# Interface mutations in a nanobody designed against a dienelactone hydrolase family protein

Target, a dienelactone hydrolase family protein (possibly one domain of it): MADLVTSSGCAAAAIDGPFHGERVASPLTPTEYQGRMAAEGLGQVLDRMADDWVATCDALAGAGIADRTRQAYFGLSMGTRFGLAAARALGPELKCAVFGKFGTQSIINPGLHAPDRVLNDASAITAPVLFHLQWDDEVFPRSGQLRLFDAFASPDKELHGFAGGHRRTPEHAPAIWYTFINRHIV

Starting nanobody: QVQLQESGGGLVQAGSSLRLACAATGSGITFNIMGWYRQAPGKQRGMVAIILIDGIAFYADSVKGRFTISRDNAKNTVYLQMNSLKPEDTATYYCHAELILGRGGGALIDFYWGQGTQVTVSS

Predicted complex (target, then binder):
Amino acid sequence: MADLVTSSGCAAAAIDGPFHGERVASPLTPTEYQGRMAAEGLGQVLDRMADDWVATCDALAGAGIADRTRQAYFGLSMGTRFGLAAARALGPELKCAVFGKFGTQSIINPGLHAPDRVLNDASAITAPVLFHLQWDDEVFPRSGQLRLFDAFASPDKELHGFAGGHRRTPEHAPAIWYTFINRHIV
Amino acid sequence: QVQLQESGGGLVQAGSSLRLACAATGSGITFNIMGWYRQAPGKQRGMVAIILIDGIAFYADSVKGRFTISRDNAKNTVYLQMNSLKPEDTATYYCHAELILGRGGGALIDFYWGQGTQVTVSS
């Protein structure tokens, strides 16, 4: 999986990098964010993370490092959970986003379930969206993922459905994500 | 401001070689991905080659075996050695870089483009 994702370029770097990262901008790991959600409440954590993304992007733009008009988002599963709030907050300058493996219901982690917030954030996203759906996802049911996809306001949105469960990533899926992102960054 | 500056383009005959270079200035950061894209008249811009920070490279099928990408992380520079050039390689070649910011299980990807350098291969 990592080797196939690596062969696709930026999507591979996103999967490997954030969880091992000495990233300039990220003070918390995914596990730390989950712990904060248990302690603080989901809505507050989502709001704080969105604020942190915007503040980080603004700081990097001020330093001449990043350009808010030339960015794309990639995140599946919990990366979608946080990414909906982040993409909404980053606004219309975002070039595109890849989401997936997430929906309005969670069988395993009910405390991360906030269907109204999910749908409200999605409805505010107008950037092009690719959504990756595992048809037999045992963590986030298909009906909830399809509801999320429907909610995106984006006039340019794609749904790519594949057989298999939550952790399954088809060998060719990273190439699909890479092709979509490249189509929108050029 | 980060800027990507290409060099090494030109007009050559089929079968010739060229070496493109692209230096990133305006920051000392090391990019996660650097690479080259090209666009011929009437075509969409497409990937030619990309190279990861650890040196792993990927190529479009049309250039495999003829083109070699490399990078010098200390100089923030990416190179494209183009051998056995064909008229079909005629295009504007764009330097490309990506910086990846990870948080919360996701990543924000920042994209950088050069202004482009013309490569023309005459038959």

The site comprised strands, helices and loops. The nanobody's CDR3 lay along target Arg70 to Phe74, hydrogen bonding backbone to backbone, and reached the helix bearing target Asp52 and Trp53. Framework residues met the target's C-terminal end.

All structures and binding changes reported here were predicted by computation, not observed in experiments. Numbering is sequential along each chain rather than by an antibody scheme, and residues are the binder's unless marked as the target's. Each trial was compared with the working design, the best up to that point.

## Trial 1

E98P/L108H was predicted to be very harmful. Glu98 had no steady contact, whereas Leu108 had rested against target Trp53, Gln71 and Tyr73. The variant could not be placed reliably. Polar histidine may have suited that partly aromatic surface poorly, or proline may have distorted the base of CDR3.

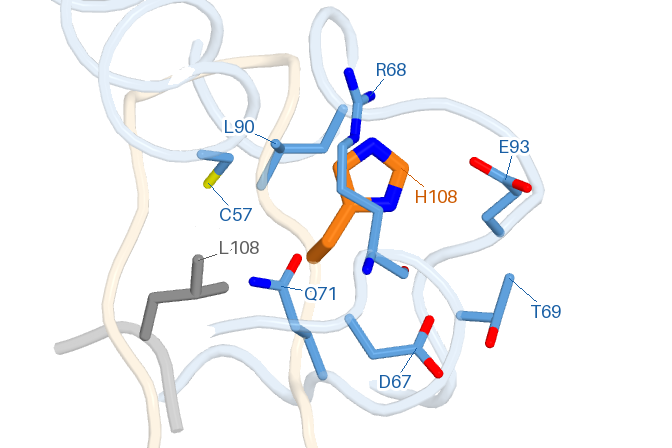
L108H overlaid on the earlier pose near target Cys57, Gln71 and Leu90, with the old side chain gray, the new one orange and target residues blue. Each close-up shows one of several predicted models, with close polar atoms joined by dashes; the description keeps to bonds found in a majority of the models.

## Trial 2

E98Q/G104V was also predicted to be harmful, though less severely. Gln98 only grazed target Tyr178. Val104 settled against target Tyr33, Met49 and Phe82, which glycine had merely brushed. The added contact did not explain the decline, although a branched residue might have strained the loop.

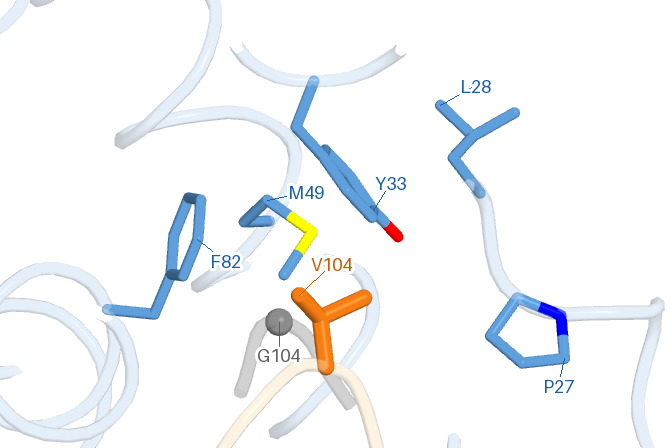
G104V with target Tyr33, Met49 and Phe82.

## Trial 3

The prediction for L52R/L108Y was strongly harmful, and no dependable binding geometry emerged. Leu52, in CDR2, had made no lasting contact, so suspicion fell on Tyr108, whose ring may have been too large for the space beside target Trp53 and Tyr73.

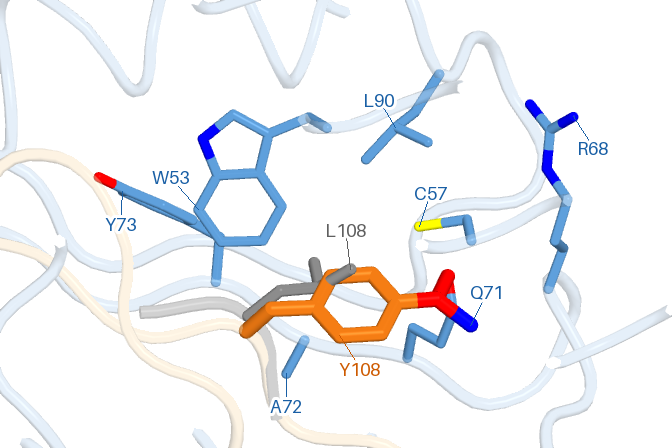
L108Y with target Trp53, Gln71 and Tyr73.

## Trial 4

G104L/A107L was predicted to be helpful and became the working design. Leu104 lay against target Tyr33 and Phe82. Leu107 kept the backbone hydrogen bond to target Phe74 and added side-chain contact with that residue and target Ile15. The binder shifted, and Val2 lost its packing against target Ile65. Greater nonpolar burial was a plausible cause, but neither leucine could be credited alone.

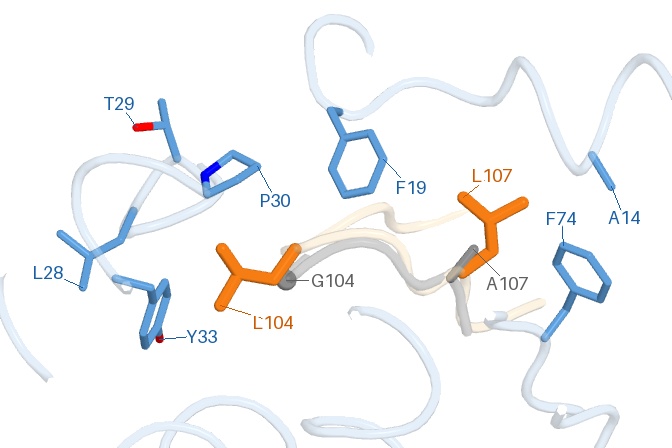
G104L/A107L with target Phe19, Tyr33 and Phe74.

## Trial 5

F58D/G106D proved very harmful in the prediction, leaving the complex uncertain. Phe58 in CDR2 had contacted target Leu4, while Gly106 had skimmed target Trp53, Tyr73, Phe74, Gly75 and Gly79. Aspartate at 106 probably introduced both bulk and charge into a tight, uncharged space.

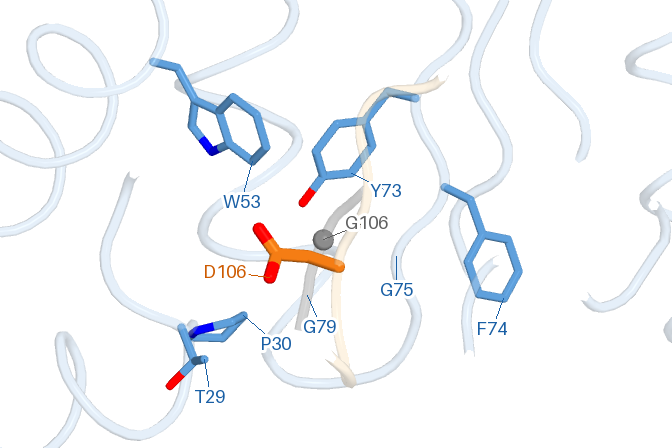
G106D with target Trp53, Tyr73 and Gly75.

## Trial 6

A large harmful effect was predicted for I29A/I50K. In CDR1, Ala29 retained contact with target Ile65 but not Arg23. Lys50, like the isoleucine before it, hardly reached target Tyr178. The binder moved, gaining some nonpolar contacts but losing hydrogen bonds from Val2 to target Gly64 and Tyr37 to target Asn182. Those peripheral anchors may have mattered more.

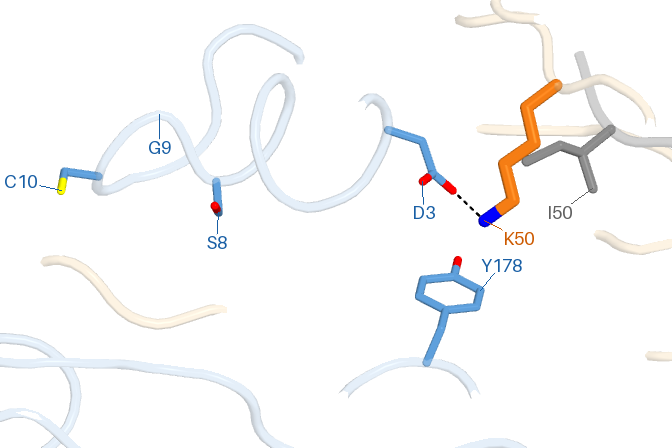
I50K with target Asp3, Cys10 and Tyr178.

## Trial 7

L104V/L107M was predicted to be harmful. Valine made only glancing contact with target Tyr33 and Phe82. Met107 held on to target Phe74 but exchanged target Ile15 for Val5. As the binder repositioned, Arg103 and Asp110 lost hydrogen bonds to target Thr56 and Gln71, respectively, which new contacts elsewhere apparently did not offset.

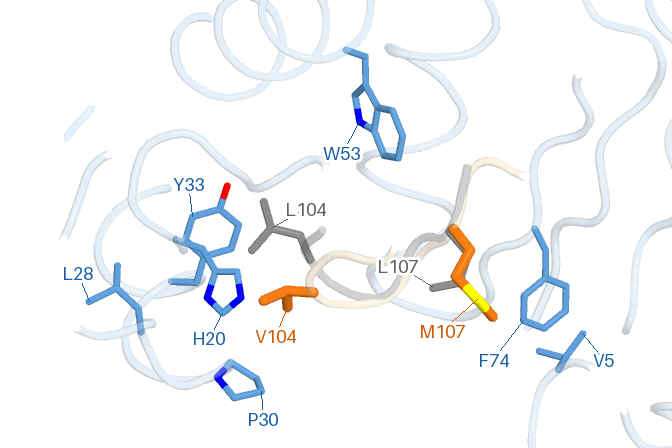
L104V/L107M with target Val5, Tyr33 and Phe74.

## Trial 8

F58N/D110P, predicted to be helpful, was carried forward. Asn58 gave up the contact with target Leu4, and Pro110 traded aspartate's hydrogen bond to target Gln71 for packing against target Ala66. In the shifted complex, Ile109 and Phe111 gained contact with target Ala72 and Arg70, respectively, while Tyr37 lost its bond to target Tyr178. Proline may have stiffened CDR3 in a suitable shape, although its effect was not isolated.

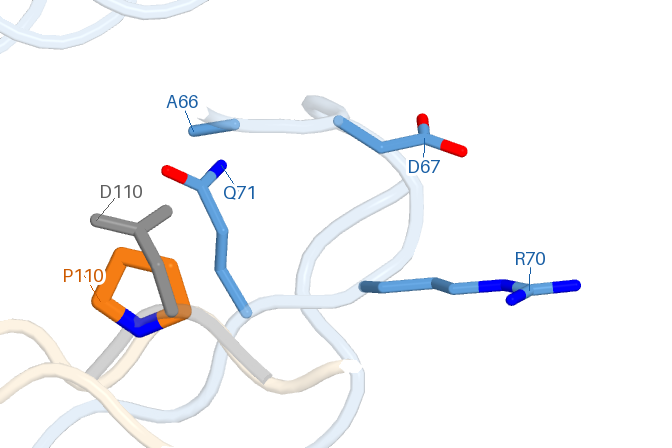
D110P with target Ala66, Arg70 and Gln71.

## Trial 9

For I53V/L108F, the predicted effect was harmful. Neither residue at 53 engaged the target steadily. Phe108 reached target Cys57 and Leu90 but left target Trp53, and Pro110 lost target Ala66. Being hydrophobic was apparently not enough at 108, where leucine's shape may have fitted better.

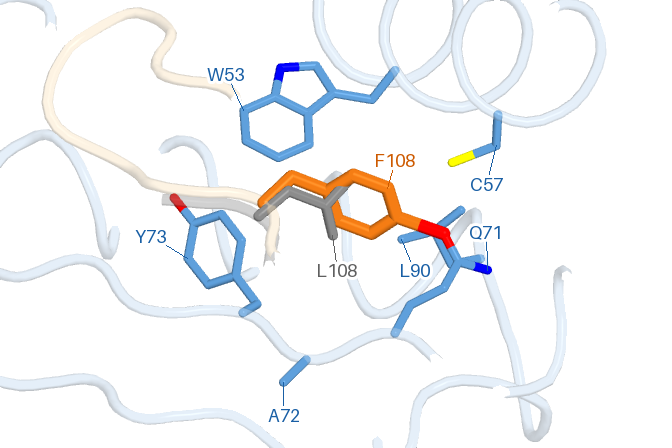
L108F with target Trp53, Cys57 and Leu90.

## Trial 10

L107T/F111M was predicted to be severely harmful, and the variant had no well-defined placement. Leu107 had covered target Phe74, and Phe111 had nestled among target Arg70, Gln71, Lys95 and Ile185. Smaller, polar threonine and flexible methionine may have loosened both ends of the paired backbone segment.

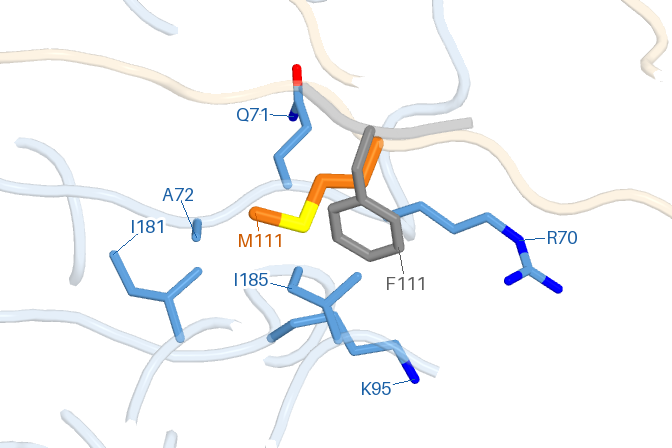
F111M with target Arg70, Lys95 and Ile185.

## Trial 11

R103Q/P110V was predicted to be harmless but no improvement, so it was not adopted. Gln103 stayed against target Trp53 but lost arginine's salt bridge to target Asp52 and its contacts with target Val24 and Ala25. Val110 touched target Ala66 and Gln71, and a shift brought Leu101 onto target Trp53. Either the salt bridge contributed little or these gains compensated.

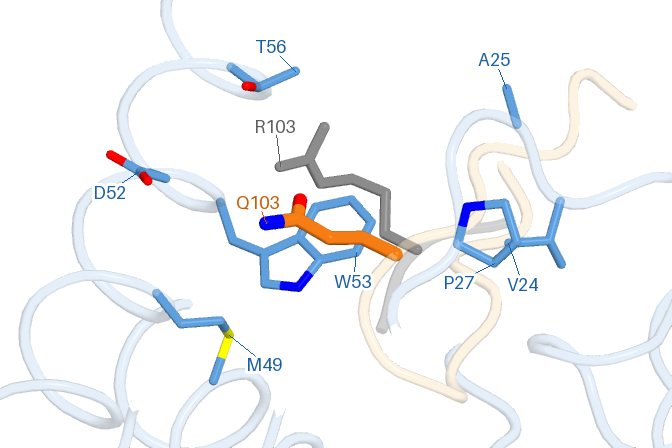
R103Q with target Ala25, Asp52 and Trp53.

## Trial 12

R103K/L104I came out as harmful in the prediction. Lys103 lay against target Asp52, Trp53 and Thr56 without forming the salt bridge, so positive charge alone did not preserve it. Ile104 kept target Tyr33, Met49 and Phe82 but lost Trp53 as the binder moved. Since the previous trial had tolerated losing the bridge, isoleucine's branching was a possible culprit.

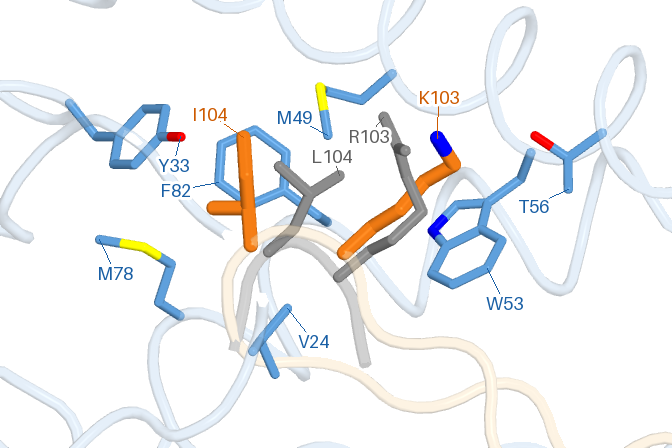
R103K/L104I with target Tyr33, Trp53 and Phe82.

## Trial 13

L99N/R103F was predicted to be highly harmful, with no trustworthy model of the complex. Leu99 had only brushed target Ile65. A rigid ring at 103 may have been unable to follow arginine's path past target Trp53 toward Asp52, though Asn99 could also have disturbed the loop.

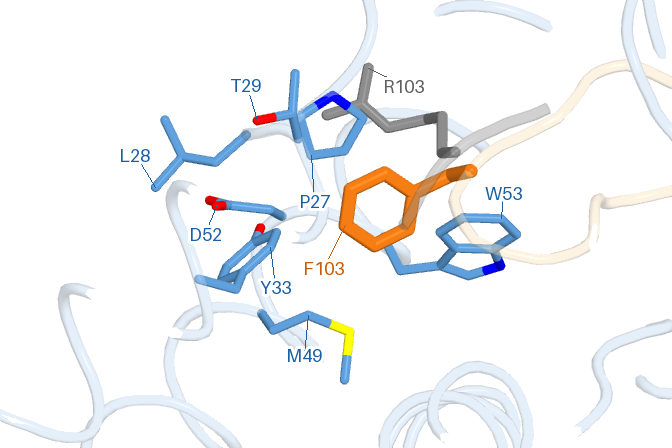
R103F with target Met49, Asp52 and Trp53.

## Trial 14

L101Y/G106S had a strongly harmful predicted effect. Tyr101 contacted target Trp53 and Leu60 in place of His20, Ser106 hydrogen bonded to target Tyr73, and the displaced binder gained further packing. These contacts did not account for the result. Position 106 may have required glycine's backbone freedom.

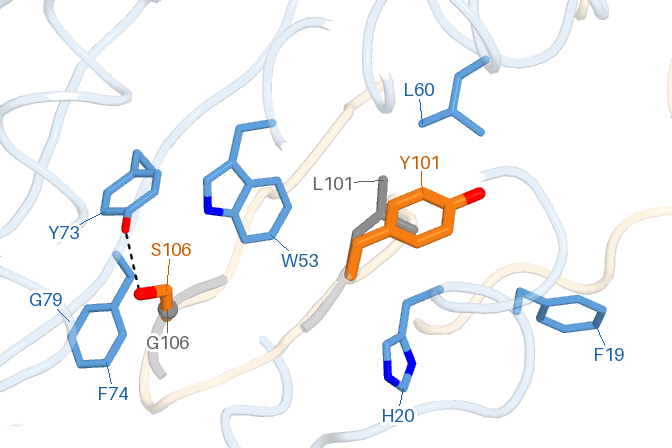
L101Y/G106S with target Trp53, Leu60 and Tyr73.

## Trial 15

G106W/F111E was likewise predicted to be very harmful, and its binding mode was unresolved. Tryptophan probably could not fit where glycine had passed target Tyr73 and Gly75. Glutamate, despite nearby target Arg70 and Lys95, removed the ring that had covered target Ile185.

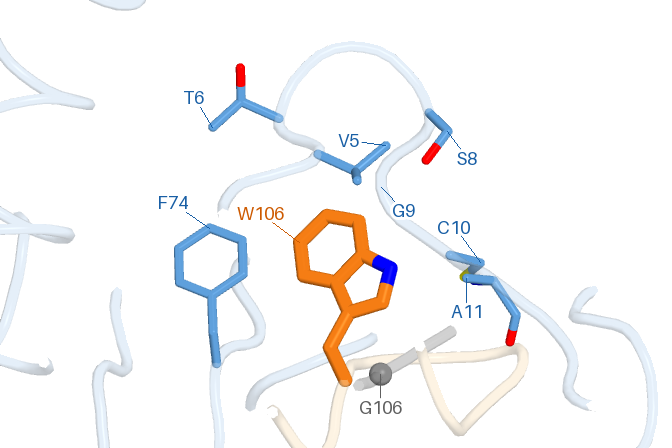
G106W with target Val5, Cys10 and Phe74.

## Trial 16

With S27T/Y112R, the prediction was again very harmful, and the binder's position was uncertain. Ser27 had scarcely met target Ile65. Tyr112 had hydrogen bonded to that residue's backbone and leaned on it and target Ala66. Replacing this ring with a flexible, charged chain seemed the likelier cause.

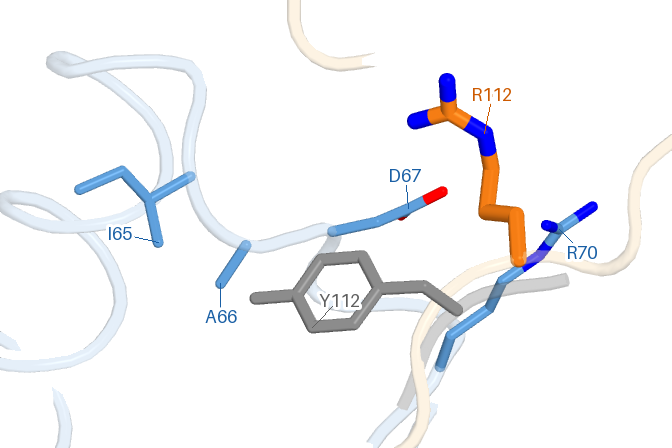
Y112R overlaid on the earlier pose near target Ile65, Ala66 and Asp67.

## Trial 17

L108K/I109Y was predicted to be markedly harmful and yielded no credible complex. Lysine put a charge where leucine had met target Trp53 and Gln71. Tyrosine added bulk where Ile109 had both touched target Ala72 and paired with its backbone. Either could have disrupted the strand pairing.

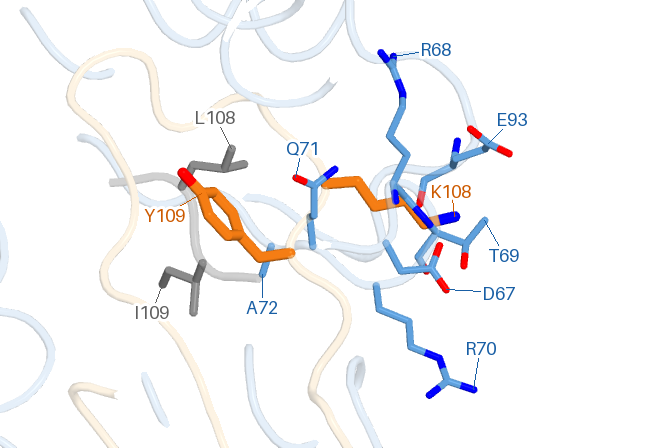
L108K/I109Y overlaid on the earlier pose near target Arg70, Gln71 and Ala72.

## Trial 18

G28D/L104G was predicted to be helpful and replaced the working design. Position 28 in CDR1 made no steady contact before or after. The restored Gly104 gave up leucine's close contact with target Tyr33, Met49, Trp53 and Phe82, but Asn32 gained target Phe19, Leu101 gained target Trp53, and Arg103 gained target Met49. Glycine may have let the loop settle better. This suggested, without proving, that Leu107 had supplied the benefit in trial 4.

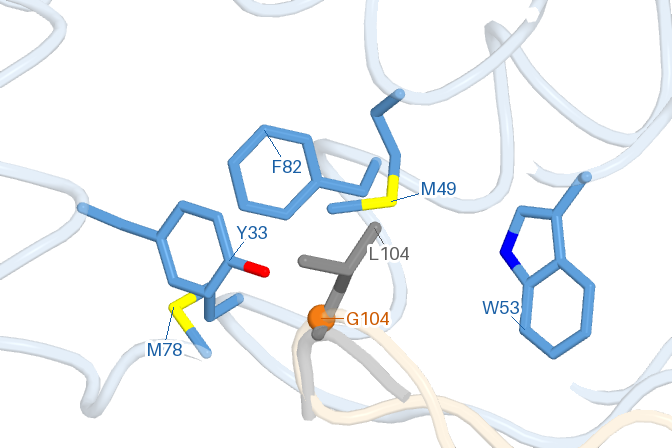
L104G with target Tyr33, Met49 and Phe82.

## Final design

The best design carried G28D/F58N/A107L/D110P and was predicted to bind far better than the starting nanobody, with a confidently modelled interface.

Final sequence: QVQLQESGGGLVQAGSSLRLACAATGSDITFNIMGWYRQAPGKQRGMVAIILIDGIANYADSVKGRFTISRDNAKNTVYLQMNSLKPEDTATYYCHAELILGRGGGLLIPFYWGQGTQVTVSS

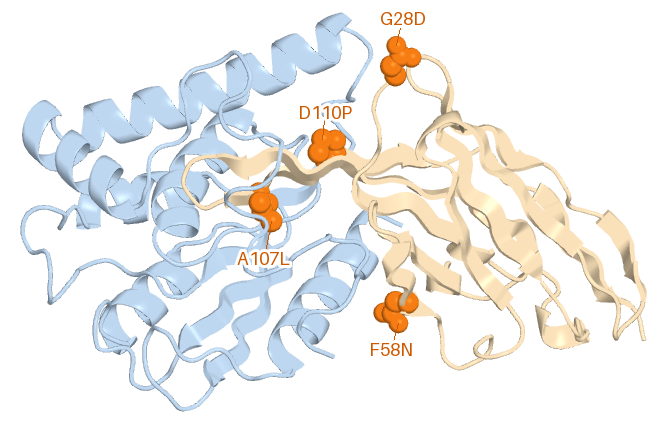
The final complex, with the target pale blue, the binder pale orange and side chains that differ from the start as orange spheres.

## What the predictions favored

Because mutations came in pairs, these preferences remained inferences. The interface centered on backbone hydrogen bonds from binder positions 107, 109 and 111 to target Phe74, Ala72 and Arg70. Along this segment the predictions favored nonpolar side chains: Leu107 over target Phe74, Leu108 beside target Trp53, Ile109 against target Ala72, proline or perhaps valine at 110 against target Ala66, and Phe111 against target Ile185.

On the flanks, Val2, Ile29 and Tyr112 covered target Ile65, while Tyr37, Arg45 and Trp113 held the target's C-terminal end. Arg103 suited target Asp52 and Trp53, although glutamine was tolerated alongside Val110.

The predictions favored glycine at 106 and, on balance, at 104. They argued against valine or isoleucine at 104, aromatic or charged residues at 108, and giving up the rings at 111 and 112. Extra contacts alone were no assurance of better predicted binding.